# Designing a minibinder against a Deinococcus guanylate cyclase domain

How can a small helical protein cover exposed hydrophobic side chains while also satisfying the charges and backbone groups around them? That was the problem posed by a surface of strands, loops and helix on a guanylate cyclase domain-containing protein from Deinococcus. All structures and binding outcomes described here were computed predictions, not measurements.

Target sequence: MSISTPTKQFVTVVFMDLVGSTALAQRMTLEQYGEVMSEVLQVGYLRVALFGGRVLQHQGDALVCLFDGNKVESALRLAQECHKRIHEIGAAQRIGAHLQLRIGIATGEVLSLNAGVTLAVYGLPVNMSRRLCSRAEPDVTLVCERTYQGSPPEAVFSEFDGESLKDFANENVYVFHWV

Starting 68-residue binder: SEALKALNERQIAQIERMVAEIEMSDEVREFFQDQISALKVLGFSEDDKQTIIQSNLEALRLVEAGNQ

Predicted starting complex, target first:
Amino acid sequence: MSISTPTKQFVTVVFMDLVGSTALAQRMTLEQYGEVMSEVLQVGYLRVALFGGRVLQHQGDALVCLFDGNKVESALRLAQECHKRIHEIGAAQRIGAHLQLRIGIATGEVLSLNAGVTLAVYGLPVNMSRRLCSRAEPDVTLVCERTYQGSPPEAVFSEFDGESLKDFANENVYVFHWV
Amino acid sequence: SEALKALNERQIAQIERMVAEIEMSDEVREFFQDQISALKVLGFSEDDKQTIIQSNLEALRLVEAGNQ
Repeated sequence: MSISTPTKQFVTVVFMDLVGSTALAQRMTLEQYGEVMSEVLQVGYLRVALFGGRVLQHQGDALVCLFDGNKVESALRLAQECHKRIHEIGAAQRIGAHLQLRIGIATGEVLSLNAGVTLAVYGLPVNMSRRLCSRAEPDVTLVCERTYQGSPPEAVFSEFDGESLKDFANENVYVFHWV
Repeated sequence: SEALKALNERQIAQIERMVAEIEMSDEVREFFQDQISALKVLGFSEDDKQTIIQSNLEALRLVEAGNQ
């Protein structure tokens, strides 16, 4: 297996997951679950490509995406669009299921390298985006301080009042509303 | 738990040793040194530390494998 020379990159990482996926799977036949998840993944992959990002990994019901750290607006627009589109999944509507996402966005430096054809990415923004995602309420996007600072002036935020997240990396966390 | 904290401390020391011993550029070595500093200074829970530690161990193993 060939392994490339590692490099540092400045990136914005978007971590999104489907709320209550285990409970949703229990309400569905295998065929229904497959149809729902196929449409969910199409929403994610098509929008990542539309906004100029790159999918790093698809991990069960989670999608992890990478943007240039100078393209925070693109990551915010992805999150906004995905929150909207997840409510419009036809396969879910046919069975009366209401789908929701949680999203975490973090910006900073990572180490990247290729292991064969796979891009491997390591660093605190990856861990932070996952943590932010896990603490977000349904339909919410949480962002770290550096993402907030890199955002366009028209983007609307409010301060996140979650005590435990302030202890992760000693950073303020913000709720992203719209751009 | 006390056991997880002790494991994390041992593995941070393992990371420190690997960073000292594995061939890498100054830029890459600095990246790992910043990771170690973050693990020691910032107020991560022990569970979060373990996740970060495993990520760094995997990255170091790949850097070492790339030297072969």

The binder faced the target with its second and third helices. Helix 2 lay against target Pro6, Lys8 and Leu111, helix 3 ran past target Tyr122, Leu124 and Arg131, and the connecting loop approached target Ala169. Each design was made by mutating the best binder so far, called the parent, and was compared with it.

1. The first design combined A38M in helix 2 with S55R in helix 3. Ala38 had grazed target Leu124, and Ser55 had grazed target Tyr122. Following these mutations, the binder was predicted to bind less tightly, and both were dropped. Met38 packed against target Leu124, while Arg55 lay against target Tyr122 and hydrogen-bonded to the backbone of target Val121. These added contacts did not explain the loss.

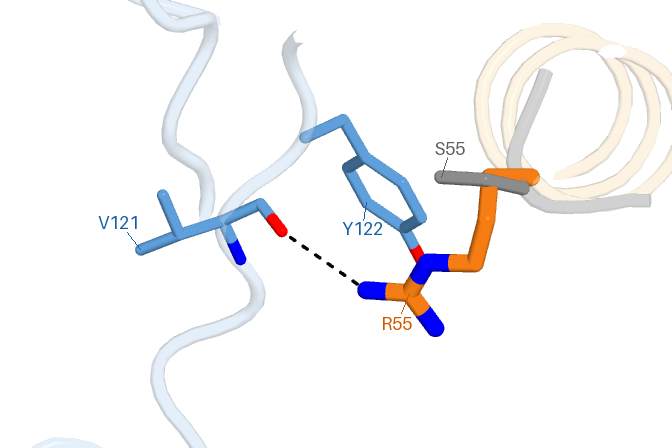
S55R beside target Val121 and Tyr122, with the old side chain gray, the new one orange and target residues blue. These views use one predicted model apiece and draw its polar contacts as dashes; the text follows the consensus of the predictions, so the two can differ.

2. L42E changed a loop leucine that had rested on target Ala169. With glutamate swapped in, the design ended up a stronger binder in the prediction and became the parent. Glu42 only brushed that alanine, so packing did not account for the gain. A charged side chain may have suited a partly exposed loop better than a greasy one.

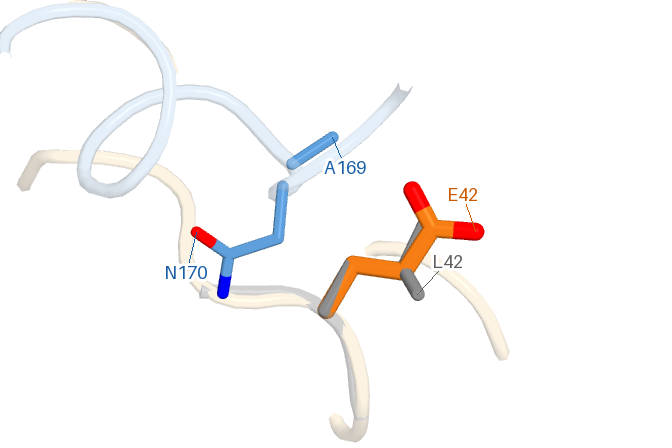
L42E near target Ala169 and Asn170.

3. Next, E42Y was examined, replacing the glutamate that lightly touched target Ala169. Predicted binding was diminished, and Glu42 stayed. Tyr42 packed against the alanine much as leucine had. Both fared worse than glutamate, suggesting that covering this alanine with a large, mostly nonpolar group at position 42 earned little.

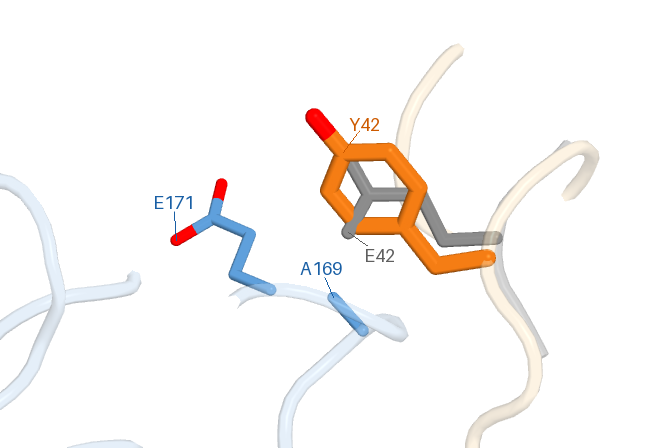
E42Y near target Ala169 and Glu171.

4. Q35N and F44L came together. Gln35 in helix 2 had skimmed target Gly123 and Leu124, and Phe44 in the loop had rested on target Ala169. The computed outcome for engagement was a loss, and neither was kept. Asn35 and binder Ala38 settled against target Leu124, but Leu44 left the alanine and merely grazed target Arg131. Losing the aromatic ring may have hurt, although the two mutations were not separated.

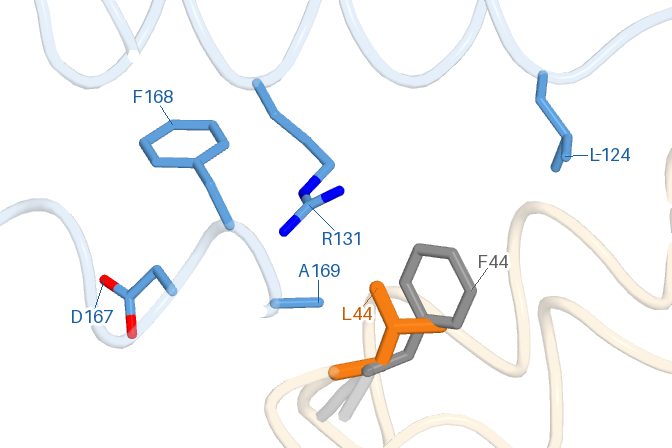
F44L among target Leu124, Arg131, Asp167, Phe168 and Ala169.

5. A variant carrying D26E, Q35I and D47E was built from the parent. Asp26 in helix 2 and Asp47 in helix 3 had no lasting target contacts, while Gln35 just reached target Gly123 and Leu124. The variant was modelled as the weaker binder and set aside. Ile35 packed against target Leu124 and neither glutamate engaged, but binder Phe31 lost its contact with target Gly123. The branched isoleucine possibly disturbed this neighbor one helical turn away.

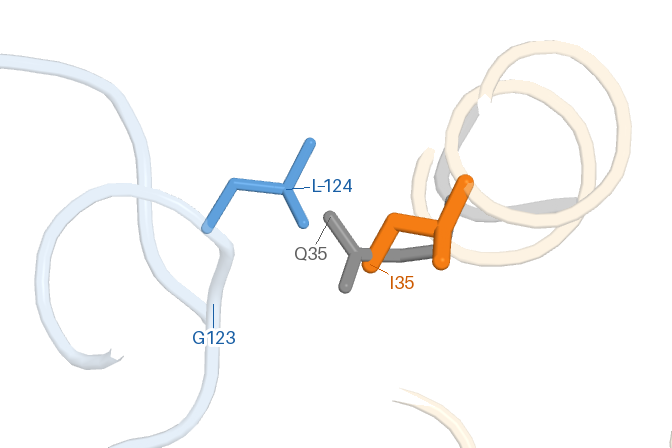
Q35I beside target Gly123 and Leu124.

6. E58S and L62K altered helix 3. Glu58 had packed against target Tyr122 and hydrogen-bonded to it, and Leu62 had covered target Leu113 and Tyr122. Following these mutations, the binder was expected to bind far less tightly, so the parent stood. Ser58 scarcely reached the tyrosine, and Lys62 kept only the leucine contact. Uncovering the aromatic ring at two points was the likely cost.

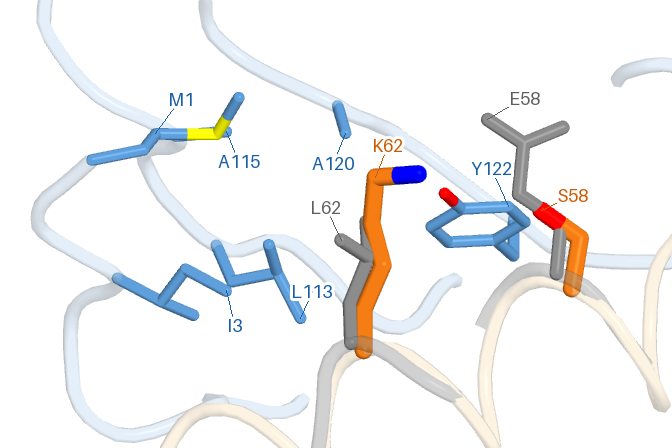
E58S and L62K with nearby target residues, including Ile3, Leu113 and Tyr122.

7. F32Y and Q35L altered helix 2, where Phe32 had pressed on target Leu111 and Gln35 had brushed target Gly123 and Leu124. With both swapped in, the design ended up a far weaker binder by prediction and was discarded. It could not be placed reliably on the target, so no contacts could explain the result. Burying a tyrosine hydroxyl without a partner was one possible penalty.

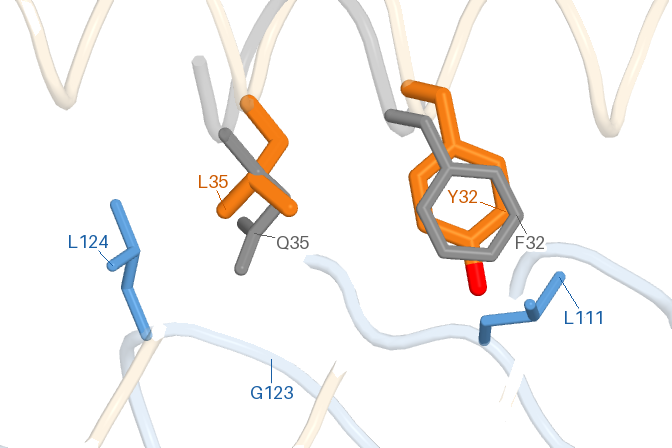
F32Y and Q35L with target Leu111, Gly123 and Leu124.

8. Here Q35E and V41H, both in helix 2, were examined. Gln35 had made only glancing contact with target Gly123 and Leu124, and Val41 had no regular partner on the target. Predicted binding was enhanced, and both mutations entered the parent. Glu35 packed against those two target residues and hydrogen-bonded to the Leu124 backbone, while His41 stayed unengaged. A carboxylate is a good acceptor for a backbone NH, which made Glu35 a plausible contributor, though an indirect effect of His41 could not be excluded.

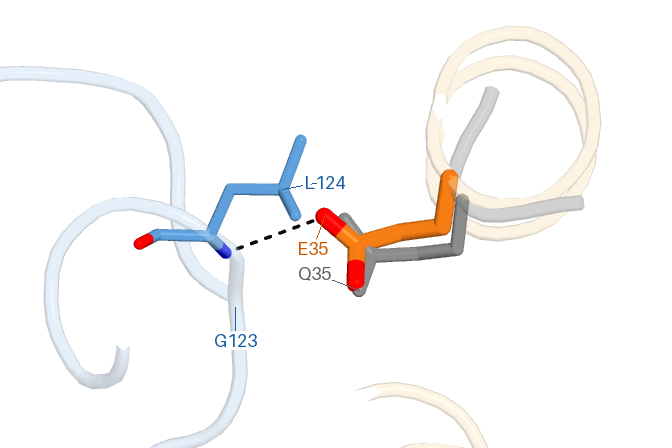
Q35E beside target Gly123 and Leu124.

9. D48Q replaced a helix 3 aspartate that had packed against target Arg131 and formed a salt bridge with it. The predicted outcome for engagement was essentially no change, and Asp48 was retained. Gln48 still lay against the arginine and hydrogen-bonded to the backbone of target Asp167, while binder Ile52 lost contact with target Asn127. The new hydrogen bond apparently offset what was given up.

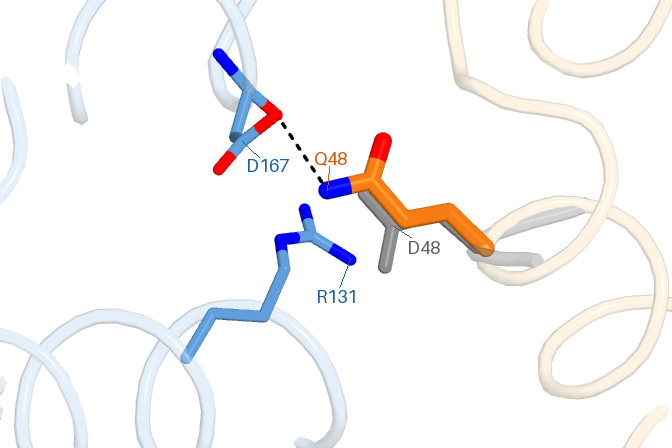
D48Q with target Arg131 and Asp167.

10. E35N was paired with E42K. Glu35 had held target Gly123 and Leu124 through packing and a backbone hydrogen bond, and Glu42 had grazed target Ala169. Following these mutations, the binder was predicted to bind much less tightly, and the pair was rejected. Asn35 hardly reached target Leu124, Lys42 found no stable partner, and binder Phe44 lost a contact with target Arg131. The shorter, neutral asparagine probably could not maintain the hydrogen bond, though its share of the loss was not isolated.

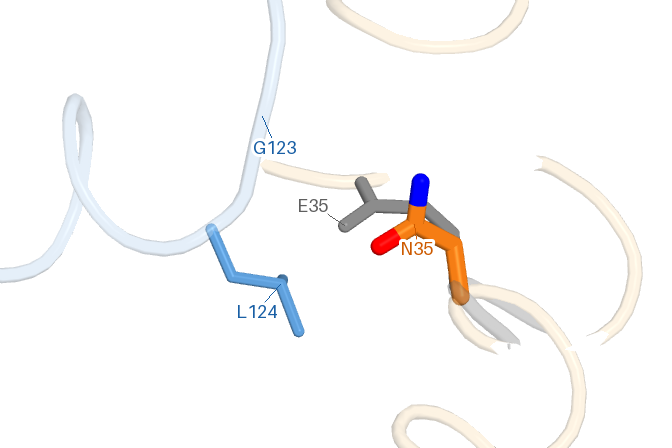
E35N beside target Gly123 and Leu124.

11. I52T changed a helix 3 residue that had nestled against target Leu124 and Asn127. With threonine swapped in, the design ended up a far weaker binder in the model, and Ile52 stayed. Thr52 still touched the leucine and hydrogen-bonded to the asparagine, while binder Phe44 and Thr51 gained contacts with target Leu124 and Asn127, respectively. These additions presumably could not repay the loss of hydrophobic bulk, since a polar group must shed water before it can bond at an interface.

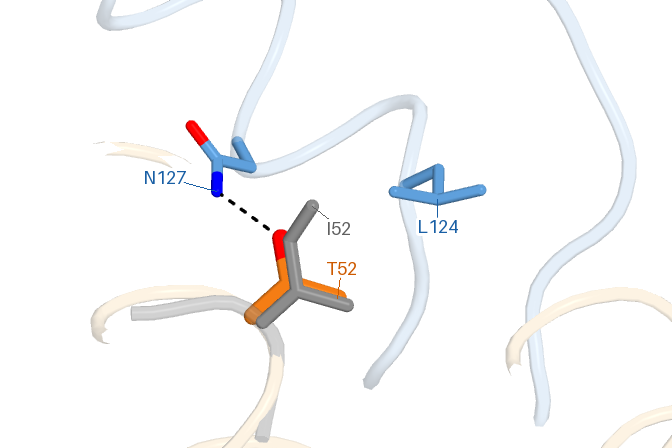
I52T beside target Leu124 and Asn127.

12. S55V was examined next, at the helix 3 serine that skimmed target Tyr122 and Gly123. Computed binding was greatly diminished, so serine remained. Val55 packed against the tyrosine, but binder Glu35 lost target Gly123 and binder Phe44 lost target Ala169. Extra bulk here may have wedged the surfaces apart, a reading also consistent with the design containing S55R.

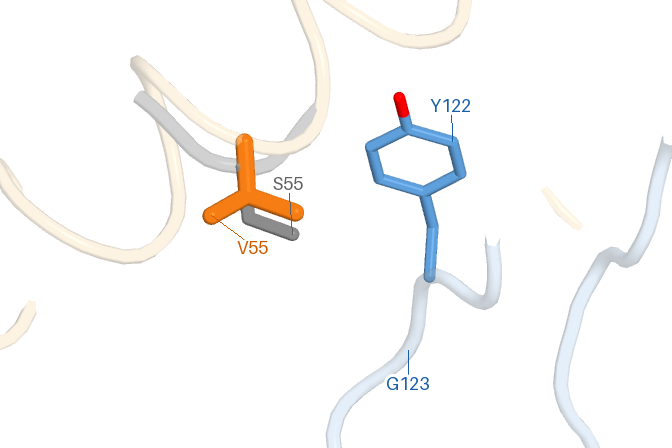
S55V beside target Tyr122 and Gly123.

13. F32M was combined with T51E. Phe32 had rested on target Leu111, and Thr51 in helix 3 had just reached target Asn127 and Arg130. The predicted outcome for engagement was a large loss, and neither was carried forward. Glu51 hydrogen-bonded to target Asn127, and both it and binder Asp48 formed salt bridges with target Arg130. However, Met32 only brushed target Leu111, and binder Glu30, Phe31 and Phe44 lost their respective contacts with target Lys8, Gly123 and Ala169. The new charge pairs seemingly could not compensate for a loosened helix 2.

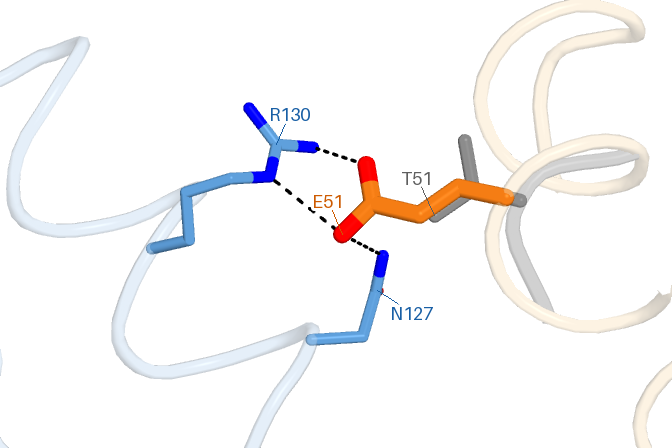
T51E with target Asn127 and Arg130.

14. The V28L variant was built from the parent, whose Val28 in helix 2 sat against target Pro6 and Leu111. It was predicted to be much the weaker binder and was dropped. Leu28 kept only the leucine contact. Binder Glu27 lost its hydrogen bond to the target Lys8 backbone, and binder Phe44 left target Ala169, although binder Ala38 and Asp48 gained contacts with target Leu124 and Arg130. Such scattered changes suggested that one extra carbon had shifted the whole binder.

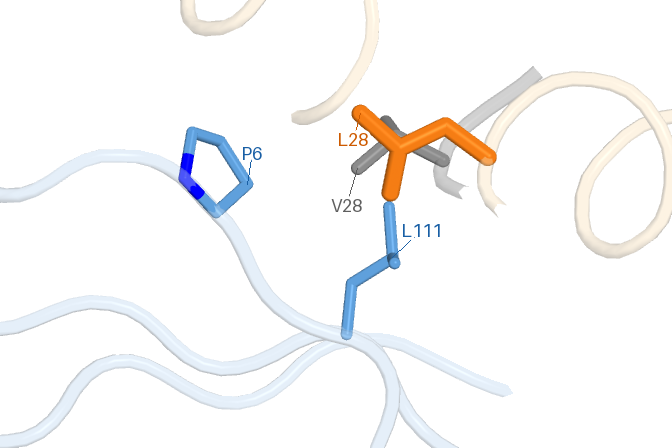
V28L beside target Pro6 and Leu111.

15. E27S, E42K and D48Q were made together. Glu27 in helix 2 had packed against target Lys8 and bonded to its backbone, Glu42 had grazed target Ala169, and Asp48 had paired with target Arg131. Following these mutations, the binder was predicted to bind more tightly and became the parent. Ser27 only brushed target Lys8, Lys42 formed a salt bridge with target Glu171, and Gln48 lay against target Arg131 while bonding to the target Asp167 backbone. Binder Phe44 and Ile52 lost contacts with target Arg131 and Asn127. D48Q alone had been neutral, and Lys42 had found no partner in design 10, so the mutations may have depended on their context. None could be credited individually.

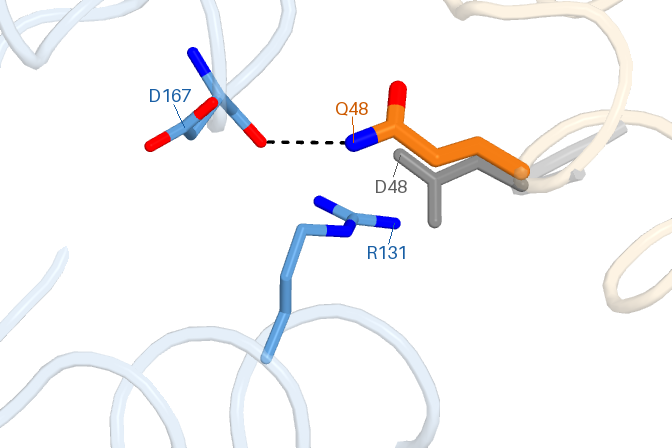
D48Q, one of this design's three mutations, with target Arg131 and Asp167.

16. V28M was paired with V63M in helix 3. Both valines had touched target Pro6, and Val28 had also touched target Leu111. With two methionines swapped in, the design ended up a far weaker binder by prediction, and the valines stayed. Met28 spread across target Pro6, Thr7, Lys8 and Leu111, while Met63 remained on the proline. The broader contact did not explain the result, though long, flexible side chains may have crowded this corner.

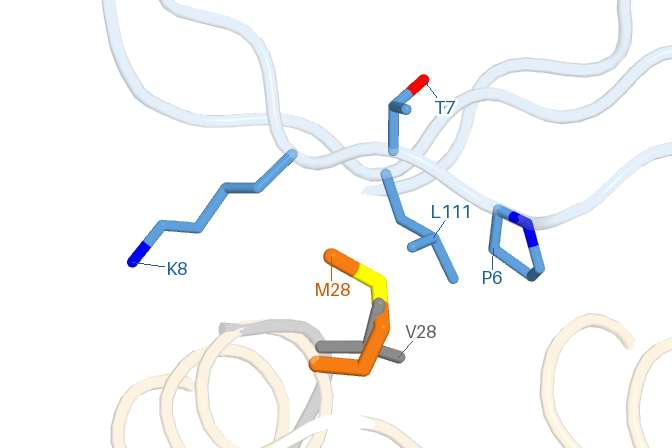
V28M among target Pro6, Thr7, Lys8 and Leu111.

17. Here V28A, E35Q and A59T were examined. Val28 had packed against target Pro6 and Leu111, Glu35 had engaged target Gly123 and the Leu124 backbone, and Ala59 in helix 3 had lain against target Tyr122. Predicted binding was sharply diminished, and the parent was kept. No dependable bound arrangement emerged. Reduced packing at position 28, lost charge at 35 and crowding at 59 were all possible causes.

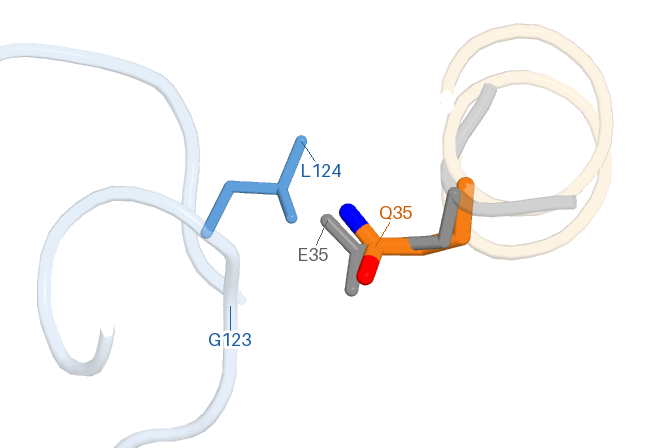
E35Q with target Gly123 and Leu124.

The best binder overall was design 15, which differed from the start by E27S, Q35E, V41H, L42K and D48Q. It was predicted to bind far better than the starting design, and its interface was modelled with confidence.

Final sequence: SEALKALNERQIAQIERMVAEIEMSDSVREFFQDEISALKHKGFSEDQKQTIIQSNLEALRLVEAGNQ

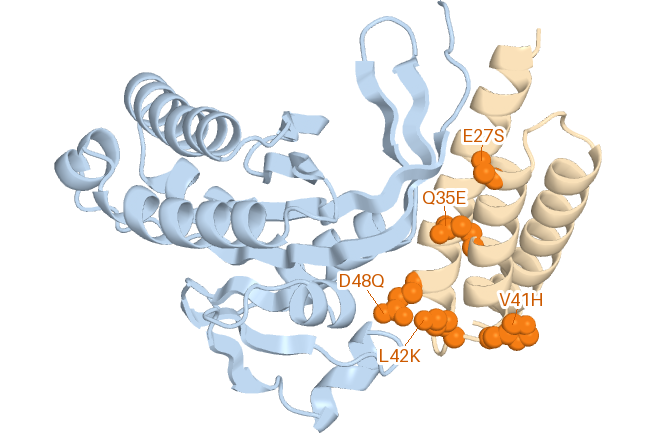
The final complex, with the target pale blue, the binder pale orange and side chains that differ from the start as orange spheres.

The predictions favored a closely fitted hydrophobic core. In binder helix 2, Val28, Phe31 and Phe32 gathered around target Leu111. In helix 3, Ile52 covered target Leu124, Val63 met target Pro6, and Ala59 and Leu62 joined the hydrogen-bonding Glu58 around target Tyr122. The clearest evidence came from single mutations, which favored compact valine at position 28, hydrophobic isoleucine at 52 and small serine at 55.

Around that core, the favored design placed polar side chains within reach of specific partners: Glu35 and Gln48 at the backbones of target Leu124 and Asp167, and Glu30 and Lys42 opposite target Lys8 and Glu171. Their separate contributions were less certain. The predictions argued against adding bulk at binder positions 28 or 55, placing a large hydrophobic residue at 42, uncovering target Tyr122, or trading core packing for extra hydrogen bonds and salt bridges.